Changing a nanobody against a MoaD/ThiS family protein

Our target is a MoaD/ThiS family protein from Clostridia.

Target sequence: MRVNVHFYADGIDMFVPGAKFGEKVQVDVPSDSTVGDVLKQLGIPVNVFTLVVNGKVTTSEKKCSENDTIYLLEAVNGA

Starting nanobody, numbered sequentially along the chain: EVQLVESGGGLVQAGGSLRLSCVASGITDGLGASAWYRQPPGNERDWVATIVEETEVYADSVKGRFTVSRDNAKNTLYLQMNSLEPEDTATYYCWDYRHRIWGQGTLVTVSS

Every structure and every shift in binding here is a computed prediction, and none is confirmed by measurement.

We begin with R98W and R100P in the binder's CDR3 loop, and the predicted hold on the target loosens. Two positive charges give way to a bulky ring and a backbone-stiffening proline. Neither version settles reliably on the target, so contacts cannot tell us why. The starting design remains the template, the best design so far, on which each round builds.

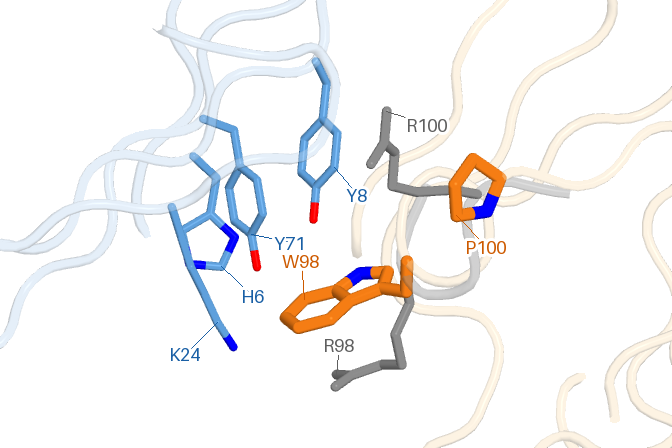
R98W and R100P near target His6, Tyr8, Lys24 and Tyr71, with the old binder laid onto the new pose, old side chains gray, new ones orange and target residues blue. Dashes in these pictures mark polar contacts in a single prediction; a bond that most other predictions lack is treated as absent in the text.

Next come E56M in CDR2 and R98K in CDR3, which together appear to impair predicted binding. One removes a negative charge and the other keeps a positive one. With the placement still uncertain, we cannot blame either alone, and we keep neither.

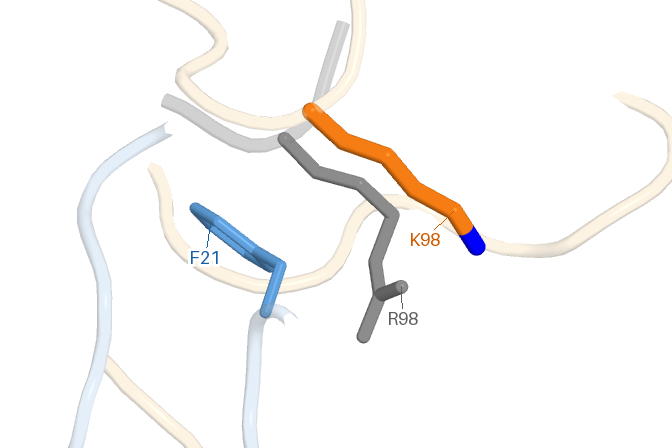
R98K beside target Phe21.

Now take W95H, in CDR3. Next to the template, this variant is predicted to bind worse. Histidine offers less nonpolar surface than tryptophan, which may matter, though we have no dependable contacts to check.

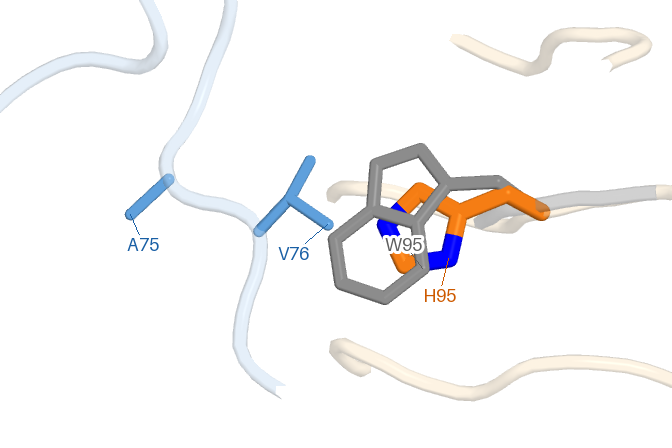
W95H near target Ala75 and Val76, with the old binder laid onto the new pose.

For E53L, in CDR2, the computed effect on binding is unfavorable. Leucine cannot make the hydrogen bonds or salt bridges of a glutamate side chain, but the models are too unsettled to identify a lost partner. The glutamate stays.

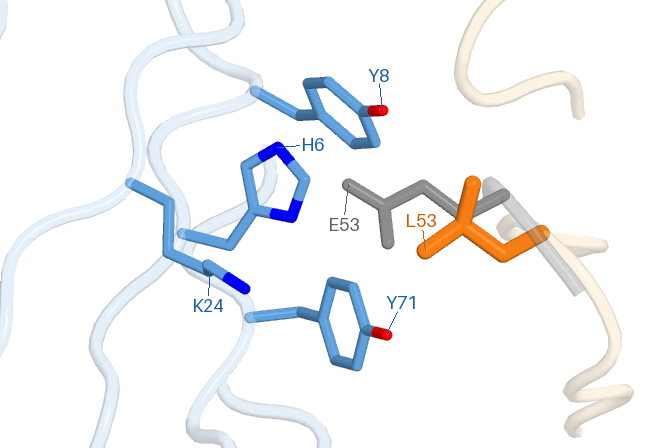
E53L with target His6, Tyr8, Lys24 and Tyr71.

One position earlier we try V52F, and predicted affinity decreases. A large ring may be harder to accommodate than a compact valine, although without a trustworthy complex that is a guess.

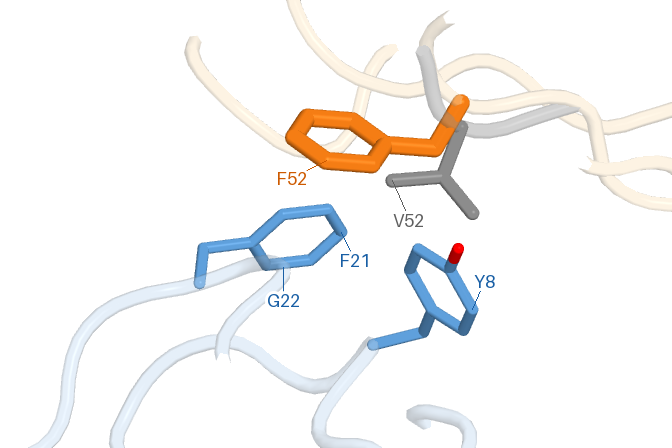
V52F near target Tyr8, Phe21 and Gly22, with the old binder laid onto the new pose.

If V52T is tested at the same spot, it should come out behind the template. Threonine is shaped like valine, with a hydroxyl replacing a methyl. The docking remains unclear, but these two rounds suggest that both size and nonpolar character matter here, and we keep valine.

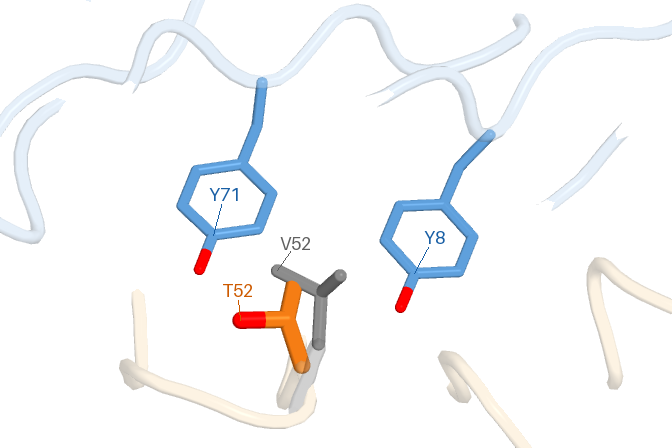
V52T beside target Tyr8 and Tyr71.

We move to CDR1. With G32E and S34A together, the predicted hold tightens greatly, and the binder now takes a well-defined position on the target. Its new Glu32 lies against target Tyr8, while its Ala34 makes no lasting contact.

Glutamate supplies a side chain to rest on that ring where glycine has none, and replacing glycine may also steady the loop. Alanine could help indirectly, through the binder's own structure. We cannot divide the credit, and both changes enter the template.

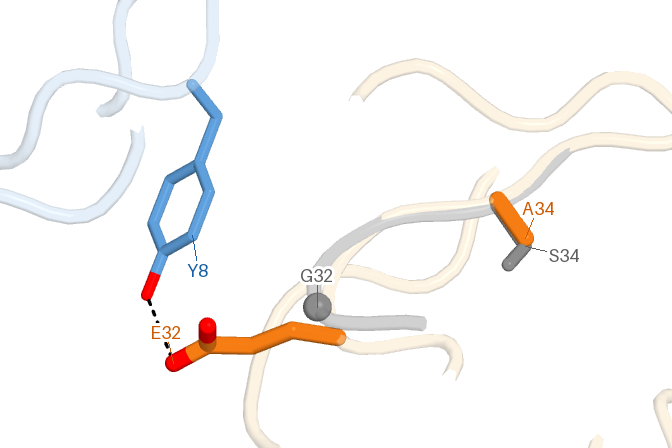
G32E and S34A with target Tyr8.

Back in CDR3, W95F appears to impair predicted binding severely. In the template, binder Trp95 rests against target Val76; with phenylalanine, the binder no longer finds a reliable position. An aromatic ring alone seems insufficient. Since histidine also does worse here, the broad double ring of tryptophan is probably what suits this nonpolar spot.

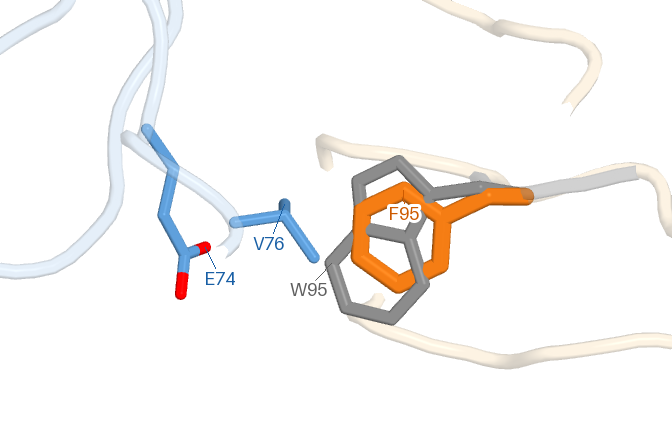
W95F near target Glu74 and Val76, with the variant laid onto the earlier design's pose.

Further along the loop is R100T. Compared with the template, the variant is expected to bind worse. Binder Arg100 lies against two acidic target residues, Asp10 and Glu74, and forms a salt bridge with the latter. The short, neutral threonine only grazes Asp10. Binder Tyr97 picks up a contact with target Glu74, but that apparently cannot replace the charge pairing, so arginine stays.

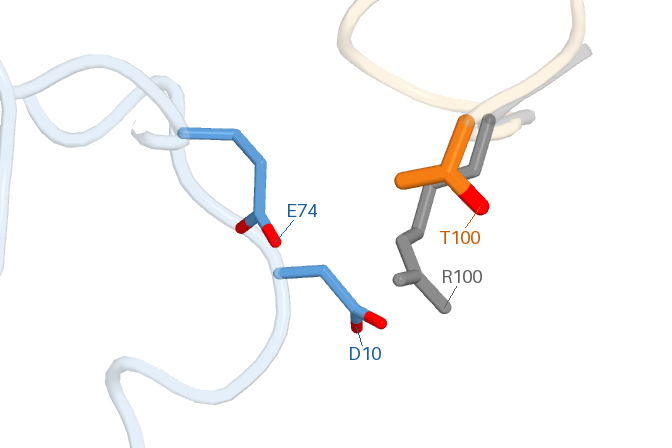
R100T with target Asp10 and Glu74.

For W95L and Y97L, both in CDR3, the computed effect is strongly unfavorable. In the template, binder Trp95 covers target Val76, and binder Tyr97 meets target Phe21 and Leu73. With two leucines, the complex becomes ill-defined. Leucine is nonpolar but lacks a broad, flat face, which may explain the loss, although this round cannot isolate the tyrosine's share.

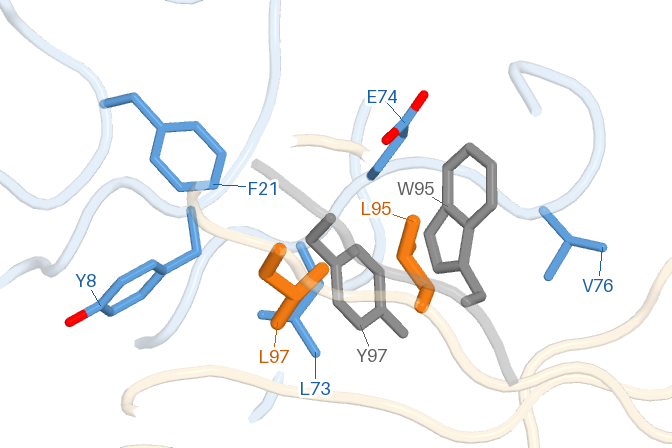
W95L and Y97L among target Tyr8, Phe21, Leu73, Glu74 and Val76.

Following V52I in CDR2, predicted affinity decreases sharply. Binder Val52 nestles among target Tyr8, Tyr71 and Leu73, and with just one extra carbon the binder has no dependable placement. I read this as a snug, nonpolar site. That fits the earlier rounds too, with phenylalanine too large and threonine too polar.

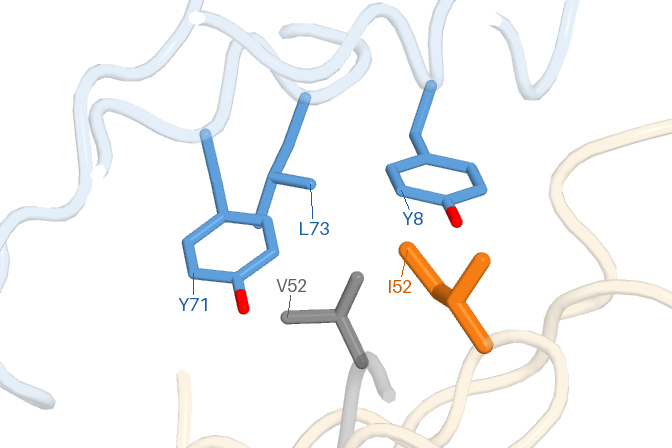
V52I with target Tyr8, Tyr71 and Leu73.

If R98K is tested on its own, it should come out about level with the template. Arginine and lysine both lean on target Phe21 from CDR3, probably because either long side chain can lie along the ring. With no clear gain, we keep arginine.

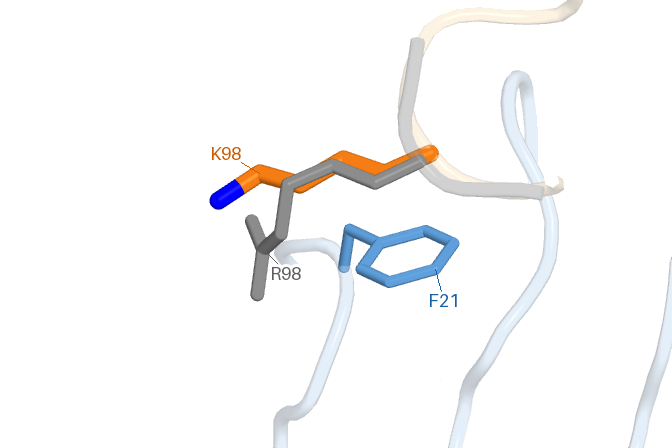
R98K next to target Phe21.

With T55V, in CDR2, the modelled hold tightens. Both threonine and valine sit against target Tyr71, so the partner is the same. Trading a hydroxyl for a methyl plausibly gives the aromatic ring a better-matched neighbor and avoids partly burying a polar group. We carry Val55 forward in the template.

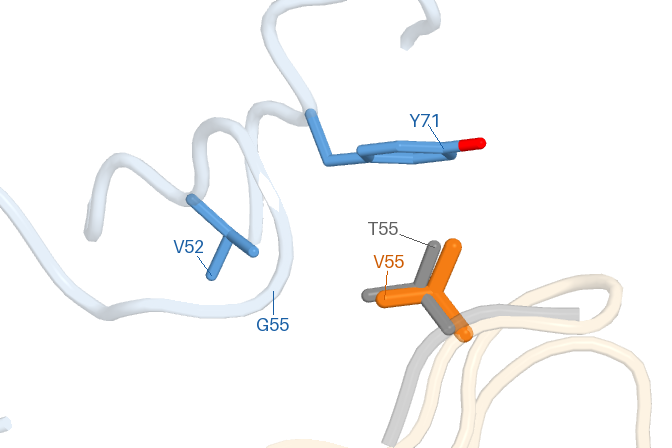
T55V with target Val52, Gly55 and Tyr71.

D29S, in CDR1, appears to have essentially no effect on predicted binding. Neither aspartate nor serine stays in touch with the target, so losing this charge presumably matters little. The template stays as it is.

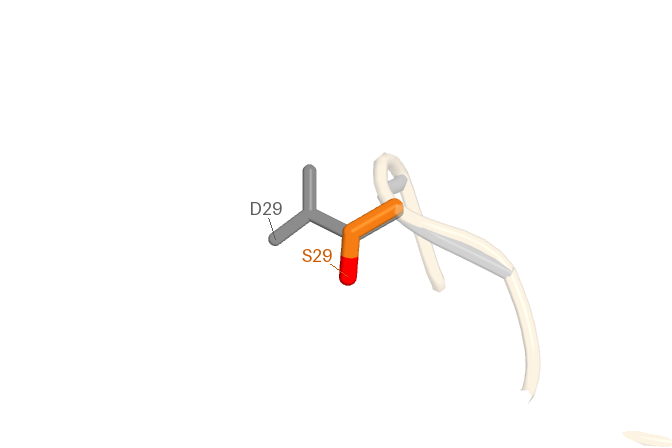
D29S, with no target residue close enough to draw.

Now we pair V57I in CDR2 with R100K in CDR3. Beside the template, this variant is predicted to bind worse. Binder Val57 touches target Val52, Gly55 and Lys56, and isoleucine loses the last of these. Binder Lys100 still reaches target Glu74, but the salt bridge moves to target Asp10. Either difference could be responsible, and we drop both changes.

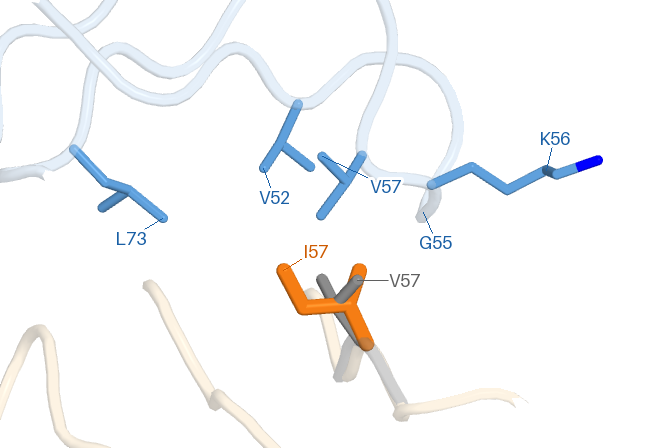
V57I in the binder, with target Val52, Gly55, Lys56, Val57 and Leu73.

For T50L, in CDR2, the computed effect is favorable. Binder Thr50 hardly reaches target Leu73, whereas the longer leucine settles against it, likely filling out a nonpolar contact and shielding it from water. Binder Tyr97 also gains a contact with target Glu74. Leu50 joins the template.

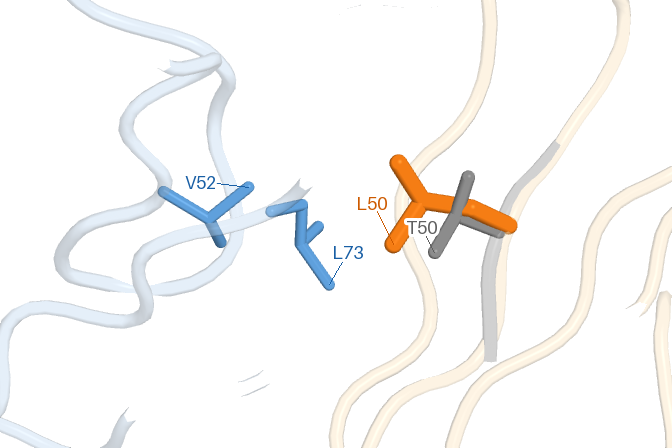
T50L with target Val52 and Leu73.

Following V55L in CDR2 and R100K in CDR3, predicted affinity decreases. Binder Leu55 keeps the contact with target Tyr71 and adds target Gly55, while the lysine again shifts the salt bridge from target Glu74 to Asp10. Elsewhere, binder Glu32 loses its packing against target Tyr8, and binder Val57 parts from target Val52.

So a local gain in contact can come with losses further away. Both rounds containing R100K fare worse, which casts suspicion on lysine, but neither tests it alone. We keep neither change.

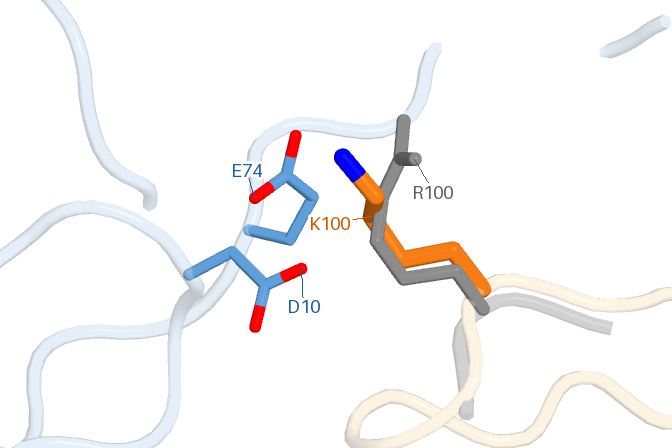
R100K with target Asp10 and Glu74.

If E32M is tested in CDR1, it should come out roughly level with the template. Binder Glu32 both rests against target Tyr8 and hydrogen-bonds to it, while methionine only brushes it. The contacts do not explain the tie, though it suggests that this hydrogen bond is dispensable. Glutamate stays.

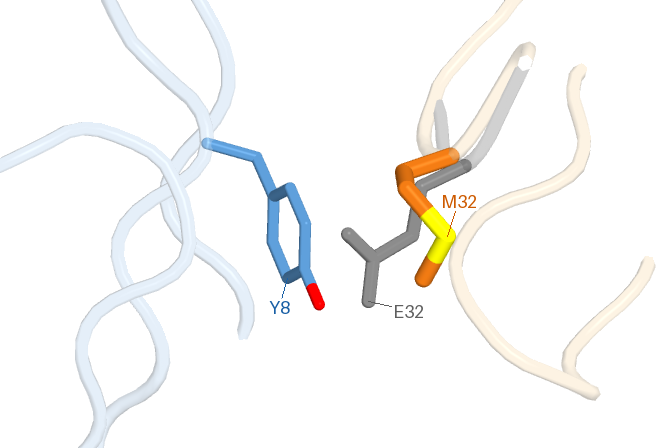
E32M beside target Tyr8.

Our best design therefore carries G32E, S34A, T50L and T55V. It is predicted to bind far better than the starting nanobody, with a confidently modelled interface.

Final sequence: EVQLVESGGGLVQAGGSLRLSCVASGITDGLEAAAWYRQPPGNERDWVALIVEEVEVYADSVKGRFTVSRDNAKNTLYLQMNSLEPEDTATYYCWDYRHRIWGQGTLVTVSS

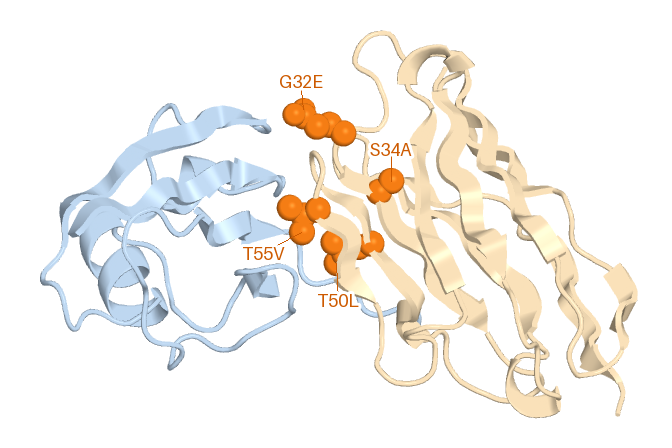
The whole final complex, with the target pale blue, the binder pale orange and side chains that differ from the start as orange spheres.

So what does this target want from a binder? The predictions favor closely fitted nonpolar side chains in CDR2: leucine at 50 against target Leu73, valine at 52 among target Tyr8, Tyr71 and Leu73, valine at 55 on target Tyr71, and valine at 57 by target Val52, Gly55 and Lys56. Beside them, binder Glu53 supplies the polar complement, with hydrogen bonds to target His6, Tyr8 and Tyr71 and a salt bridge to target Lys24. In CDR1, they favor Glu32 and Ala34 as a pair, with methionine serving about as well at 32.

In CDR3, they favor tryptophan at 95 on target Val76, which the binder's framework residues Tyr37 and Trp102 also contact, though those two go untested. They also favor keeping tyrosine at 97 and arginine or lysine at 98 by target Phe21, and arginine at 100 paired with target Glu74.

What the predictions discourage is a smaller side chain at binder position 95, a larger or more polar one at 52, and loss of the charge at 53 or 100. Larger residues at 55 and 57 also look unpromising, at least alongside lysine at 100. Added nonpolar surface seems to help where the target has room for it, while at a snug site even one extra carbon can be too much.